# Mutating a minibinder against an archaeal nucleotidyl transferase domain protein

The target was a polymerase nucleotidyl transferase domain-containing protein from Archaea.

Target sequence: MLKLIKDLTPFFEDCYRRINVREYAKIMSISPPTASKLLAFYVTEDILLSERYRNYILFYADKESKDLIALSRIYWAYRLKELLDFMESKLNSPTIILFGSLSKAEAKMDSDADLVIFSHKKVLNLENFEKKLKRKIQLFWFKSLKDVQDSNLTNSIINGYVLRGRLSF

Starting binder: MKKMLKFYRKVFRYDGAERDAELLEILADFLAQELRNNPKEWAEFPEALQELRRLAKYYSEKVKRENQ

In silico complex, binder last:
Amino acid sequence: MLKLIKDLTPFFEDCYRRINVREYAKIMSISPPTASKLLAFYVTEDILLSERYRNYILFYADKESKDLIALSRIYWAYRLKELLDFMESKLNSPTIILFGSLSKAEAKMDSDADLVIFSHKKVLNLENFEKKLKRKIQLFWFKSLKDVQDSNLTNSIINGYVLRGRLSF
Amino acid sequence: MKKMLKFYRKVFRYDGAERDAELLEILADFLAQELRNNPKEWAEFPEALQELRRLAKYYSEKVKRENQ
Repeated sequence: MLKLIKDLTPFFEDCYRRINVREYAKIMSISPPTASKLLAFYVTEDILLSERYRNYILFYADKESKDLIALSRIYWAYRLKELLDFMESKLNSPTIILFGSLSKAEAKMDSDADLVIFSHKKVLNLENFEKKLKRKIQLFWFKSLKDVQDSNLTNSIINGYVLRGRLSF
Repeated sequence: MKKMLKFYRKVFRYDGAERDAELLEILADFLAQELRNNPKEWAEFPEALQELRRLAKYYSEKVKRENQ
């Protein structure tokens, strides 16, 4: 896994996380001086923000950062690869789109993985994937985009991240 | 805009990006999607996509040779 993606994983899995240097060092199993350098570097790269809180500096995801959102989407494409390969093996050329909080760098630890599937619906055993992700996987099945009757959902799909196949109108 | 060139440079400043064929394919797919959705902002990036796919193929084949 790319070092940049690995370093930022705690912030992709919980985009509302606000942690100091010692907490980050513990999560990543690195020294506090190394953690301090990494966190400061990602602030200079416009990926993280920091704020002073008493005698701590707290670091958190810059959700206005297009680079953070892009890196988060790349992370989830990587994290979901086994699930996507499984779904492709069971379905006939599906289009699979990530939407919802994971697609927007708005994840919390208990956020669902929300996927739209353009394919004939099939019952799939997702239990092992849900255990690995530590999240529920929510599948939304449609034949095509025009079959999505909820305009808010349509908008979310259009603005989502295509993981497999392509979106056609 | 120079966004993807800056992003590409950020990714390749860190060890392992150029050696991870799977990640390089994911980056190429991300860029391909960006080129389709935001062609004006990414006008200079067709060459970057070609480069990512070439590197992904190279490292995929290198891993196969090393595992034989």

All structures and binding effects here were predicted by computation, and none was measured experimentally.

## Helix 2 and its neighbours

The first candidate, E22Q with Q33Y, appeared to impair predicted binding relative to the starting design, the initial baseline. On binder helix 2, Glu22 had formed a salt bridge with target Lys81, while Gln33 had lain against target Tyr161 and hydrogen-bonded to the Val162 backbone. Gln22 removed a charge and Tyr33 replaced a slim amide with a ring. The candidate could not be placed reliably on the target, so its new contacts were unknown.

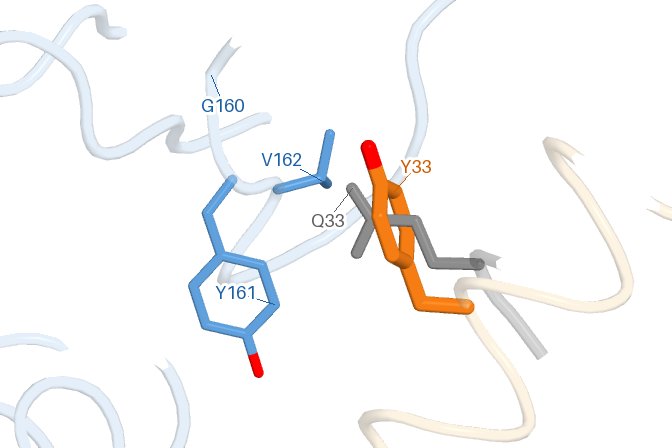
Q33Y beside target Gly160, Tyr161 and Val162, with the old side chain gray, the new one orange and target residues blue. Dashes in these pictures mark polar contacts in a single prediction; the text counts only contacts that most of the models share.

K10L, E22K, I26R and F30D together were predicted to make the binder less potent than the baseline. Binder Ile26 and Phe30 had covered a largely nonpolar target patch around Ala70, Ile74 and Ala77, where burying charges would probably be costly. Leucine also could not reproduce binder Lys10's salt bridge to target Asp67. No dependable pose emerged to test either idea.

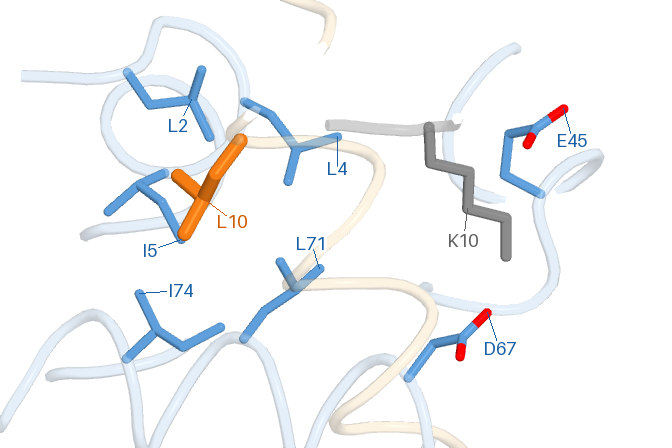
K10L, overlaid on the baseline pose, with target Leu4, Glu45, Asp67 and Leu71.

Modelled engagement of the target by the R13Y, D20E, E22R and L27M candidate waned. Binder Arg13 and Asp20 had made little or no contact, whereas Leu27 had rested on target Ile74. Arg22 may have been repelled by target Lys81, although the complex was too uncertain to show this.

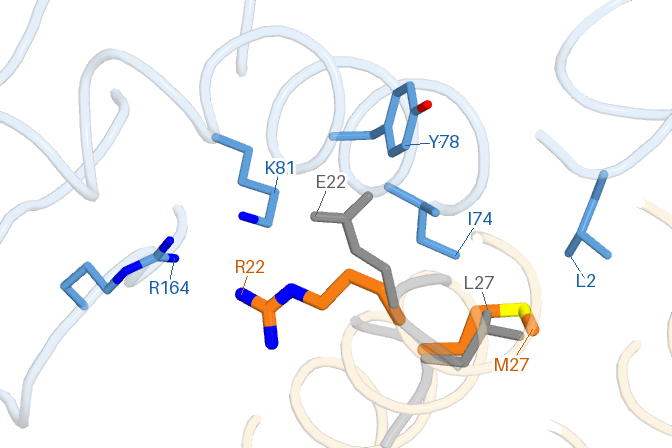
E22R and L27M with target Ile74, Tyr78 and Lys81.

Compared with the baseline, the binder carrying D15K, D20E, F30Y and K62I showed a loss of predicted affinity. Of the residues replaced, only Phe30 had been substantially engaged, against target Ala70, Ile74 and Tyr161. Tyrosine's extra hydroxyl needs room and a polar partner, and perhaps found neither, but there was no trustworthy structure to check.

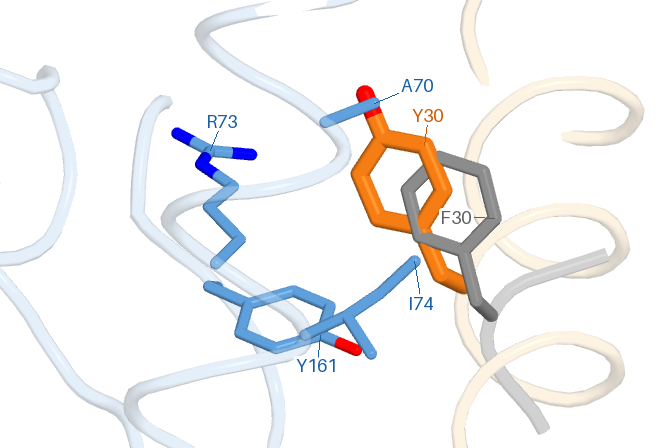
F30Y with target Ala70, Arg73, Ile74 and Tyr161.

A17F with Q33W appeared to weaken computed binding. Binder Ala17, at the end of helix 1, had only grazed target Leu2, and Gln33 had reached the backbone of target Val162. The bulky indole may have been unable to keep that hydrogen bond, though the placement of both new rings remained unresolved.

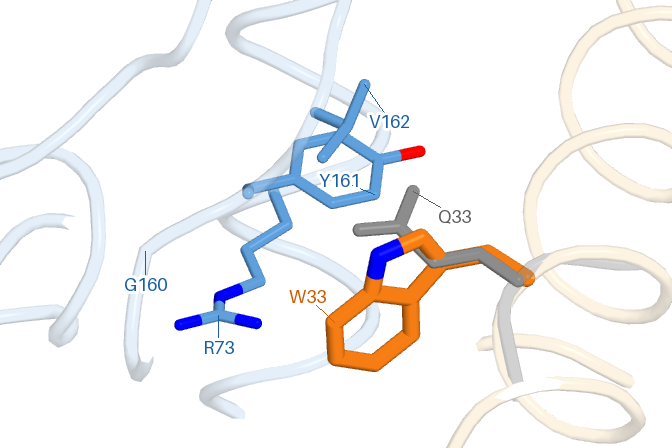
Q33W, superimposed on the baseline pose, with target Arg73, Gly160, Tyr161 and Val162.

D20V with F30Y was expected to leave the binder less potent, and gave no reliable pose. Asp20, in the binder loop before helix 2, had merely brushed target Met1. A second loss with Tyr30 added to the suspicion that it fitted poorly beside target Tyr161, but both candidates had also mutated position 20.

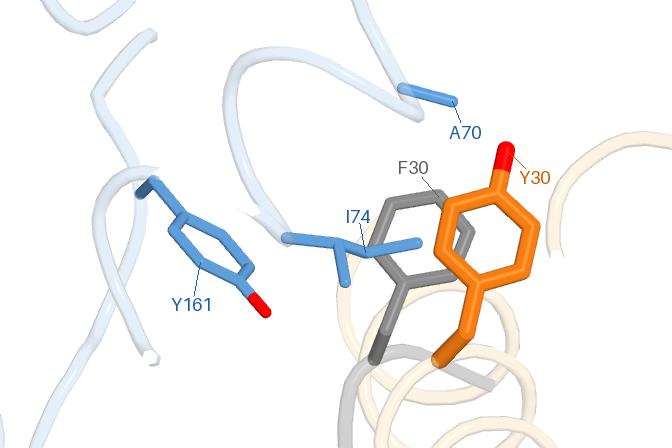
F30Y, overlaid on the baseline pose, with target Ala70, Ile74 and Tyr161.

With L23H and I26F, predicted engagement fell. Binder Leu23 had touched target Leu2, and Ile26 had nestled among target Ile74, Ala77 and Tyr78. Phenylalanine kept position 26 hydrophobic, so its shape may have been the problem, or else the more polar His23. The new arrangement was too uncertain to say.

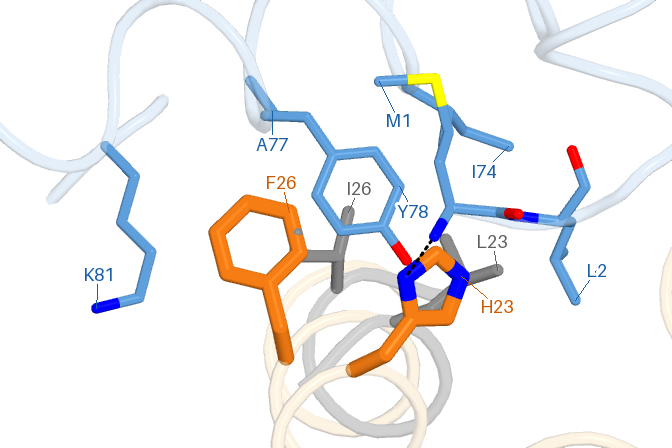
I26F and L23H with target Leu2, Ile74, Ala77 and Tyr78.

Against the baseline, the E22Q, I26F, L27R and R36T candidate lost computed affinity and lacked a well-defined pose. Removing binder Arg36 should have eased repulsion from target Arg166. Any such benefit was plausibly outweighed near target Ile74, where binder Ile26 became a larger ring and Leu27 became charged.

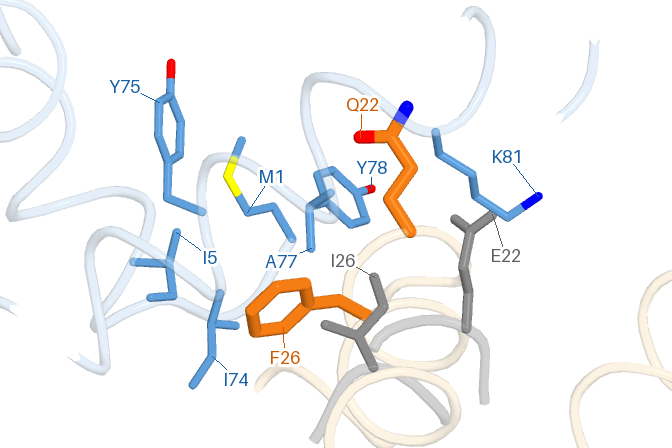
I26F and E22Q, superimposed on the baseline pose, with target Ile74, Ala77, Tyr78 and Lys81.

## Helix 1 and the face it shares with helix 2

F7R, K10R, E22F and I26L appeared to impair modelled binding. Phe7, on binder helix 1, had lain across target Asp67, Ala70 and Leu71. Arginine might pair with the aspartate but would cover the nonpolar residues poorly. With no credible complex, even the conservative K10R and I26L could not be cleared.

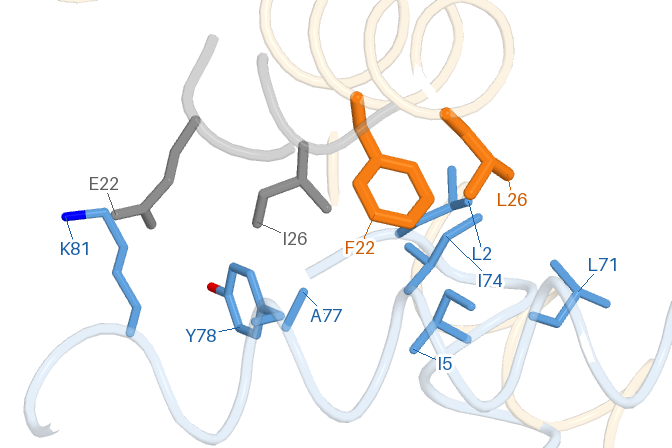
I26L and E22F, overlaid on the baseline pose, with target Ile74, Ala77, Tyr78 and Lys81.

Y14Q, E22R, F30Y and Q33E were predicted to render the binder less potent. Binder Tyr14 had covered target Leu4, and glutamine offered less nonpolar surface. Unlike Gln33, a charged Glu33 side chain could not donate a hydrogen bond to the target backbone. Both explanations were tentative, since the pose was unsettled and the other mutations had appeared in earlier losses.

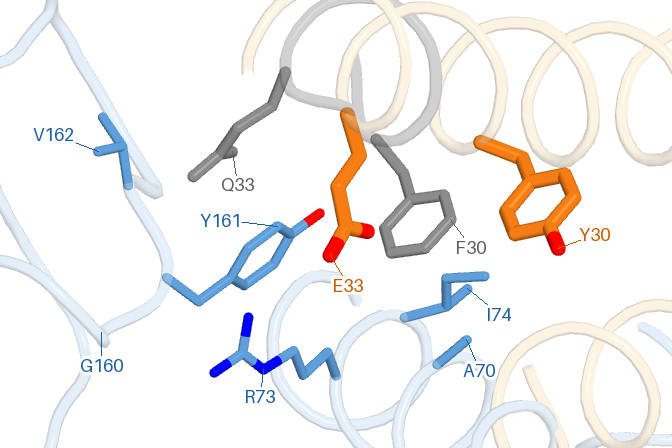
F30Y and Q33E, superimposed on the baseline pose, with target Ala70, Ile74, Tyr161 and Val162.

Computed engagement by the K10T, Y14V, D20L and Q33I candidate weakened. Binder Lys10 had reached target Glu45 and Asp67, and Tyr14 had reached target Leu4, distances the shorter replacements might not span. Ile33 also had no polar side chain for the backbone of target Val162. No firm new contacts could be assigned.

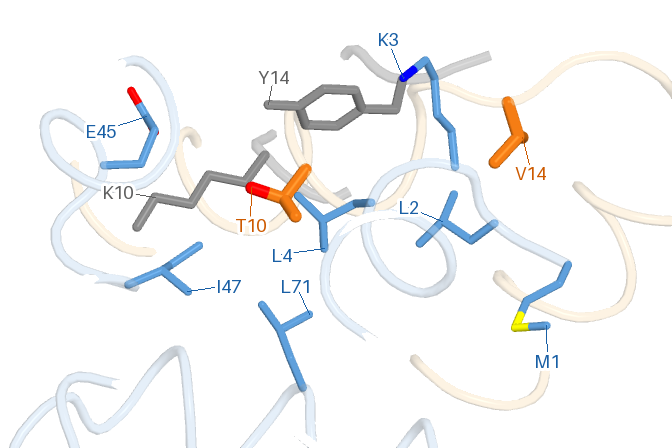
K10T and Y14V, overlaid on the baseline pose, with target Leu2, Leu4, Glu45 and Leu71.

Relative to the baseline, the binder carrying F7M and F30L showed lower predicted affinity. Both phenylalanines had bordered target Ala70. The replacements were still greasy, which suggested that a flat ring mattered at one or both positions, although their own packing could not be established. The starting design remained the baseline.

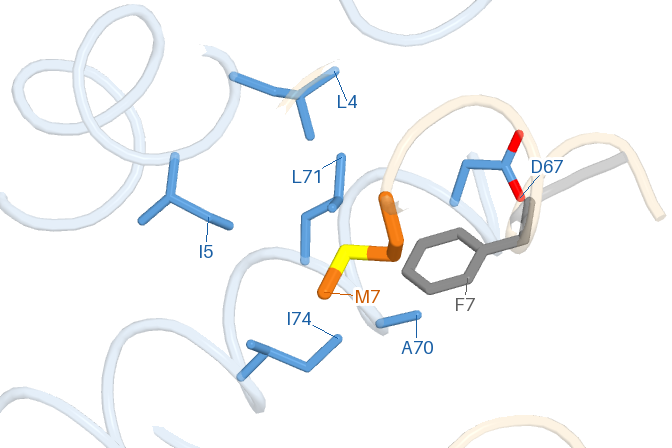
F7M with target Asp67, Ala70, Leu71 and Ile74.

M4Q, D15F, F30H and P46A appeared to improve predicted binding, and all were carried into a new baseline. Binder His30 kept the old ring's packing against target Ala70, Ile74 and Tyr161, and added a hydrogen bond to Tyr161. An imidazole carries its polar atoms within a compact ring, which may have suited this spot better than tyrosine's projecting hydroxyl.

On binder helix 1, Gln4 met target Lys66, whereas Met4 had had no lasting contact. Phe15 settled against target Leu2, whereas Asp15 had only skimmed target Lys3. Position 46, on binder helix 3, stayed unengaged, and binder Lys10 lost its hydrogen bond to the backbone of target Glu45. No single mutation could be credited.

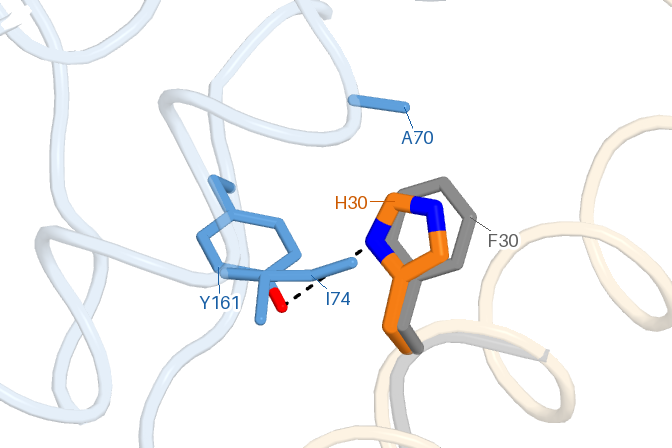
F30H with target Ala70, Ile74 and Tyr161.

## Around the loop, facing target Tyr78 and Lys81

E22A with R53M was predicted to make the binder far less potent than the new baseline. Alanine removed binder Glu22's salt bridge to target Lys81, while Arg53, on binder helix 3, had made no consistent target contact. The candidate had no reliable pose, and the old contacts did not reveal why the loss was so large.

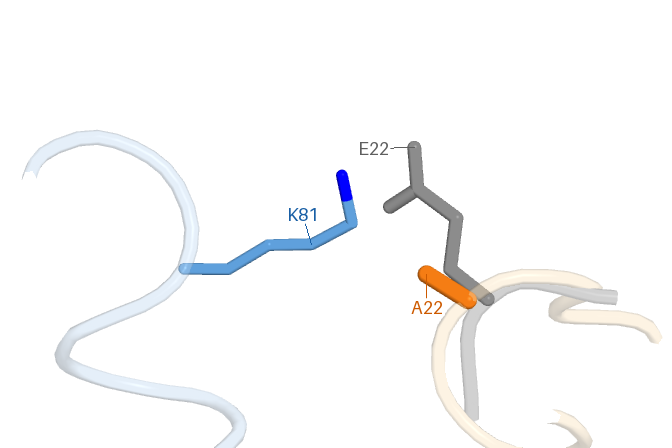
E22A with target Lys81.

Modelled engagement by the G16L and E22A candidate intensified greatly, and it became the baseline. Binder Ala22 gave up the salt bridge but sat against target Tyr78 and Lys81. On binder helix 1, Gln4 gained a hydrogen bond to target Asp67, Val11 met target Leu4, and Phe15 met target Ile5. Meanwhile, binder Lys10, Leu23 and Leu27 stopped packing against target Glu45, Leu2 and Ile74, respectively.

Binder Leu16 made no steady target contact, just as Gly16 had made none. Leucine favors a helix much more than glycine does, so it may have steadied helix 1 and helped it reseat. Because E22A featured in both a large loss and a large gain from the same baseline, its companion mutations evidently mattered, and the salt bridge was dispensable, at least alongside Leu16.

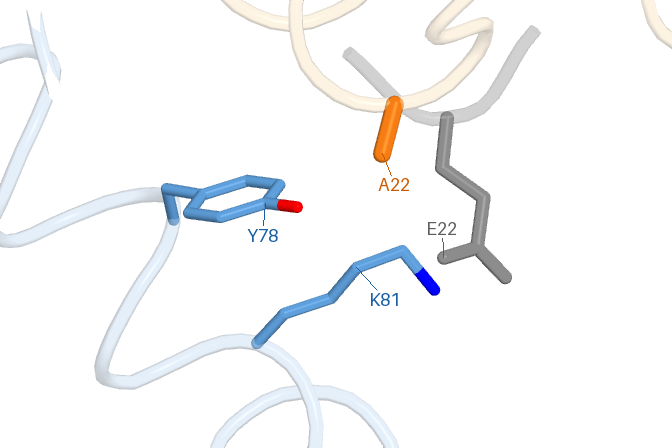
E22A with target Tyr78 and Lys81.

In comparison to that baseline, the binder carrying D20E and A22I showed essentially no change in predicted affinity, and neither mutation was kept. Binder Asp20 had by now been touching and hydrogen-bonding to target Tyr78, whereas the longer Glu20 formed a salt bridge with target Lys3. Ile22 kept alanine's partners. Binder Glu18 gained a hydrogen bond to the backbone of target Leu4, and binder Leu23 met target Ile5. These gains may simply have offset what the loop gave up.

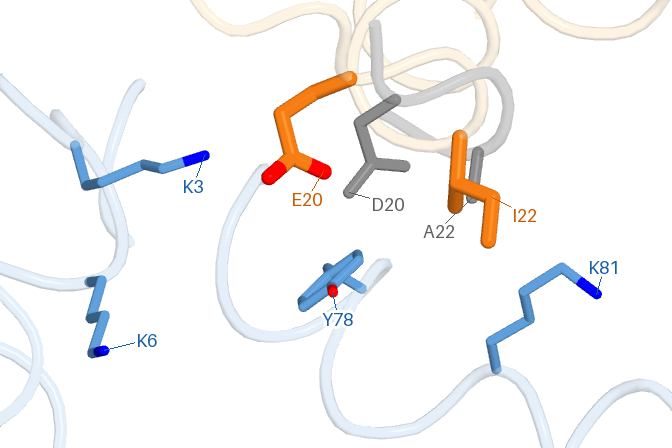
A22I and D20E with target Lys3, Lys6, Tyr78 and Lys81.

## The whole interface

The best design carried M4Q, D15F, G16L, E22A, F30H and P46A. It was predicted to bind far better than the start, with a confidently modelled interface.

Final binder: MKKQLKFYRKVFRYFLAERDAALLEILADHLAQELRNNPKEWAEFAEALQELRRLAKYYSEKVKRENQ

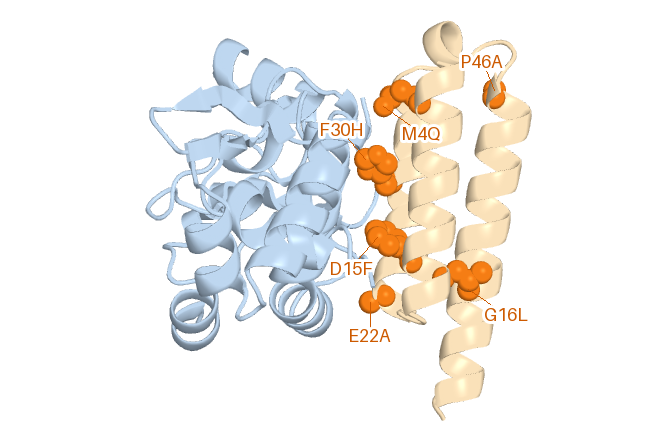
The final complex, with the target pale blue, the binder pale orange and side chains that differ from the start as orange spheres.

The predictions favored a binder that covered the target helix from Asp67 to Tyr78 with an aromatic ring at position 7, a branched aliphatic side chain at 26 and a compact ring at 30, where histidine also hydrogen-bonded to target Tyr161. Hydrophobic or aromatic binder residues at 11, 14 and 15 covered target Leu2, Leu4 and Ile5. Around the rim, the favored design used Gln4 and Gln33 to hydrogen-bond to target Asp67 and the Val162 backbone, and Lys3 and Lys10 to pair with target Asp46 and Glu45. It combined helix-friendly Leu16 with alanine at 22, where isoleucine was tolerated alongside Glu20.

The predictions disfavored candidates that put charges at binder positions 7, 26, 27 or 30, used Phe26 or Tyr30, placed a positive residue at 22, or replaced Tyr14 or Gln33. Those mutations always came with others, so they were warnings about combinations rather than proven individual penalties.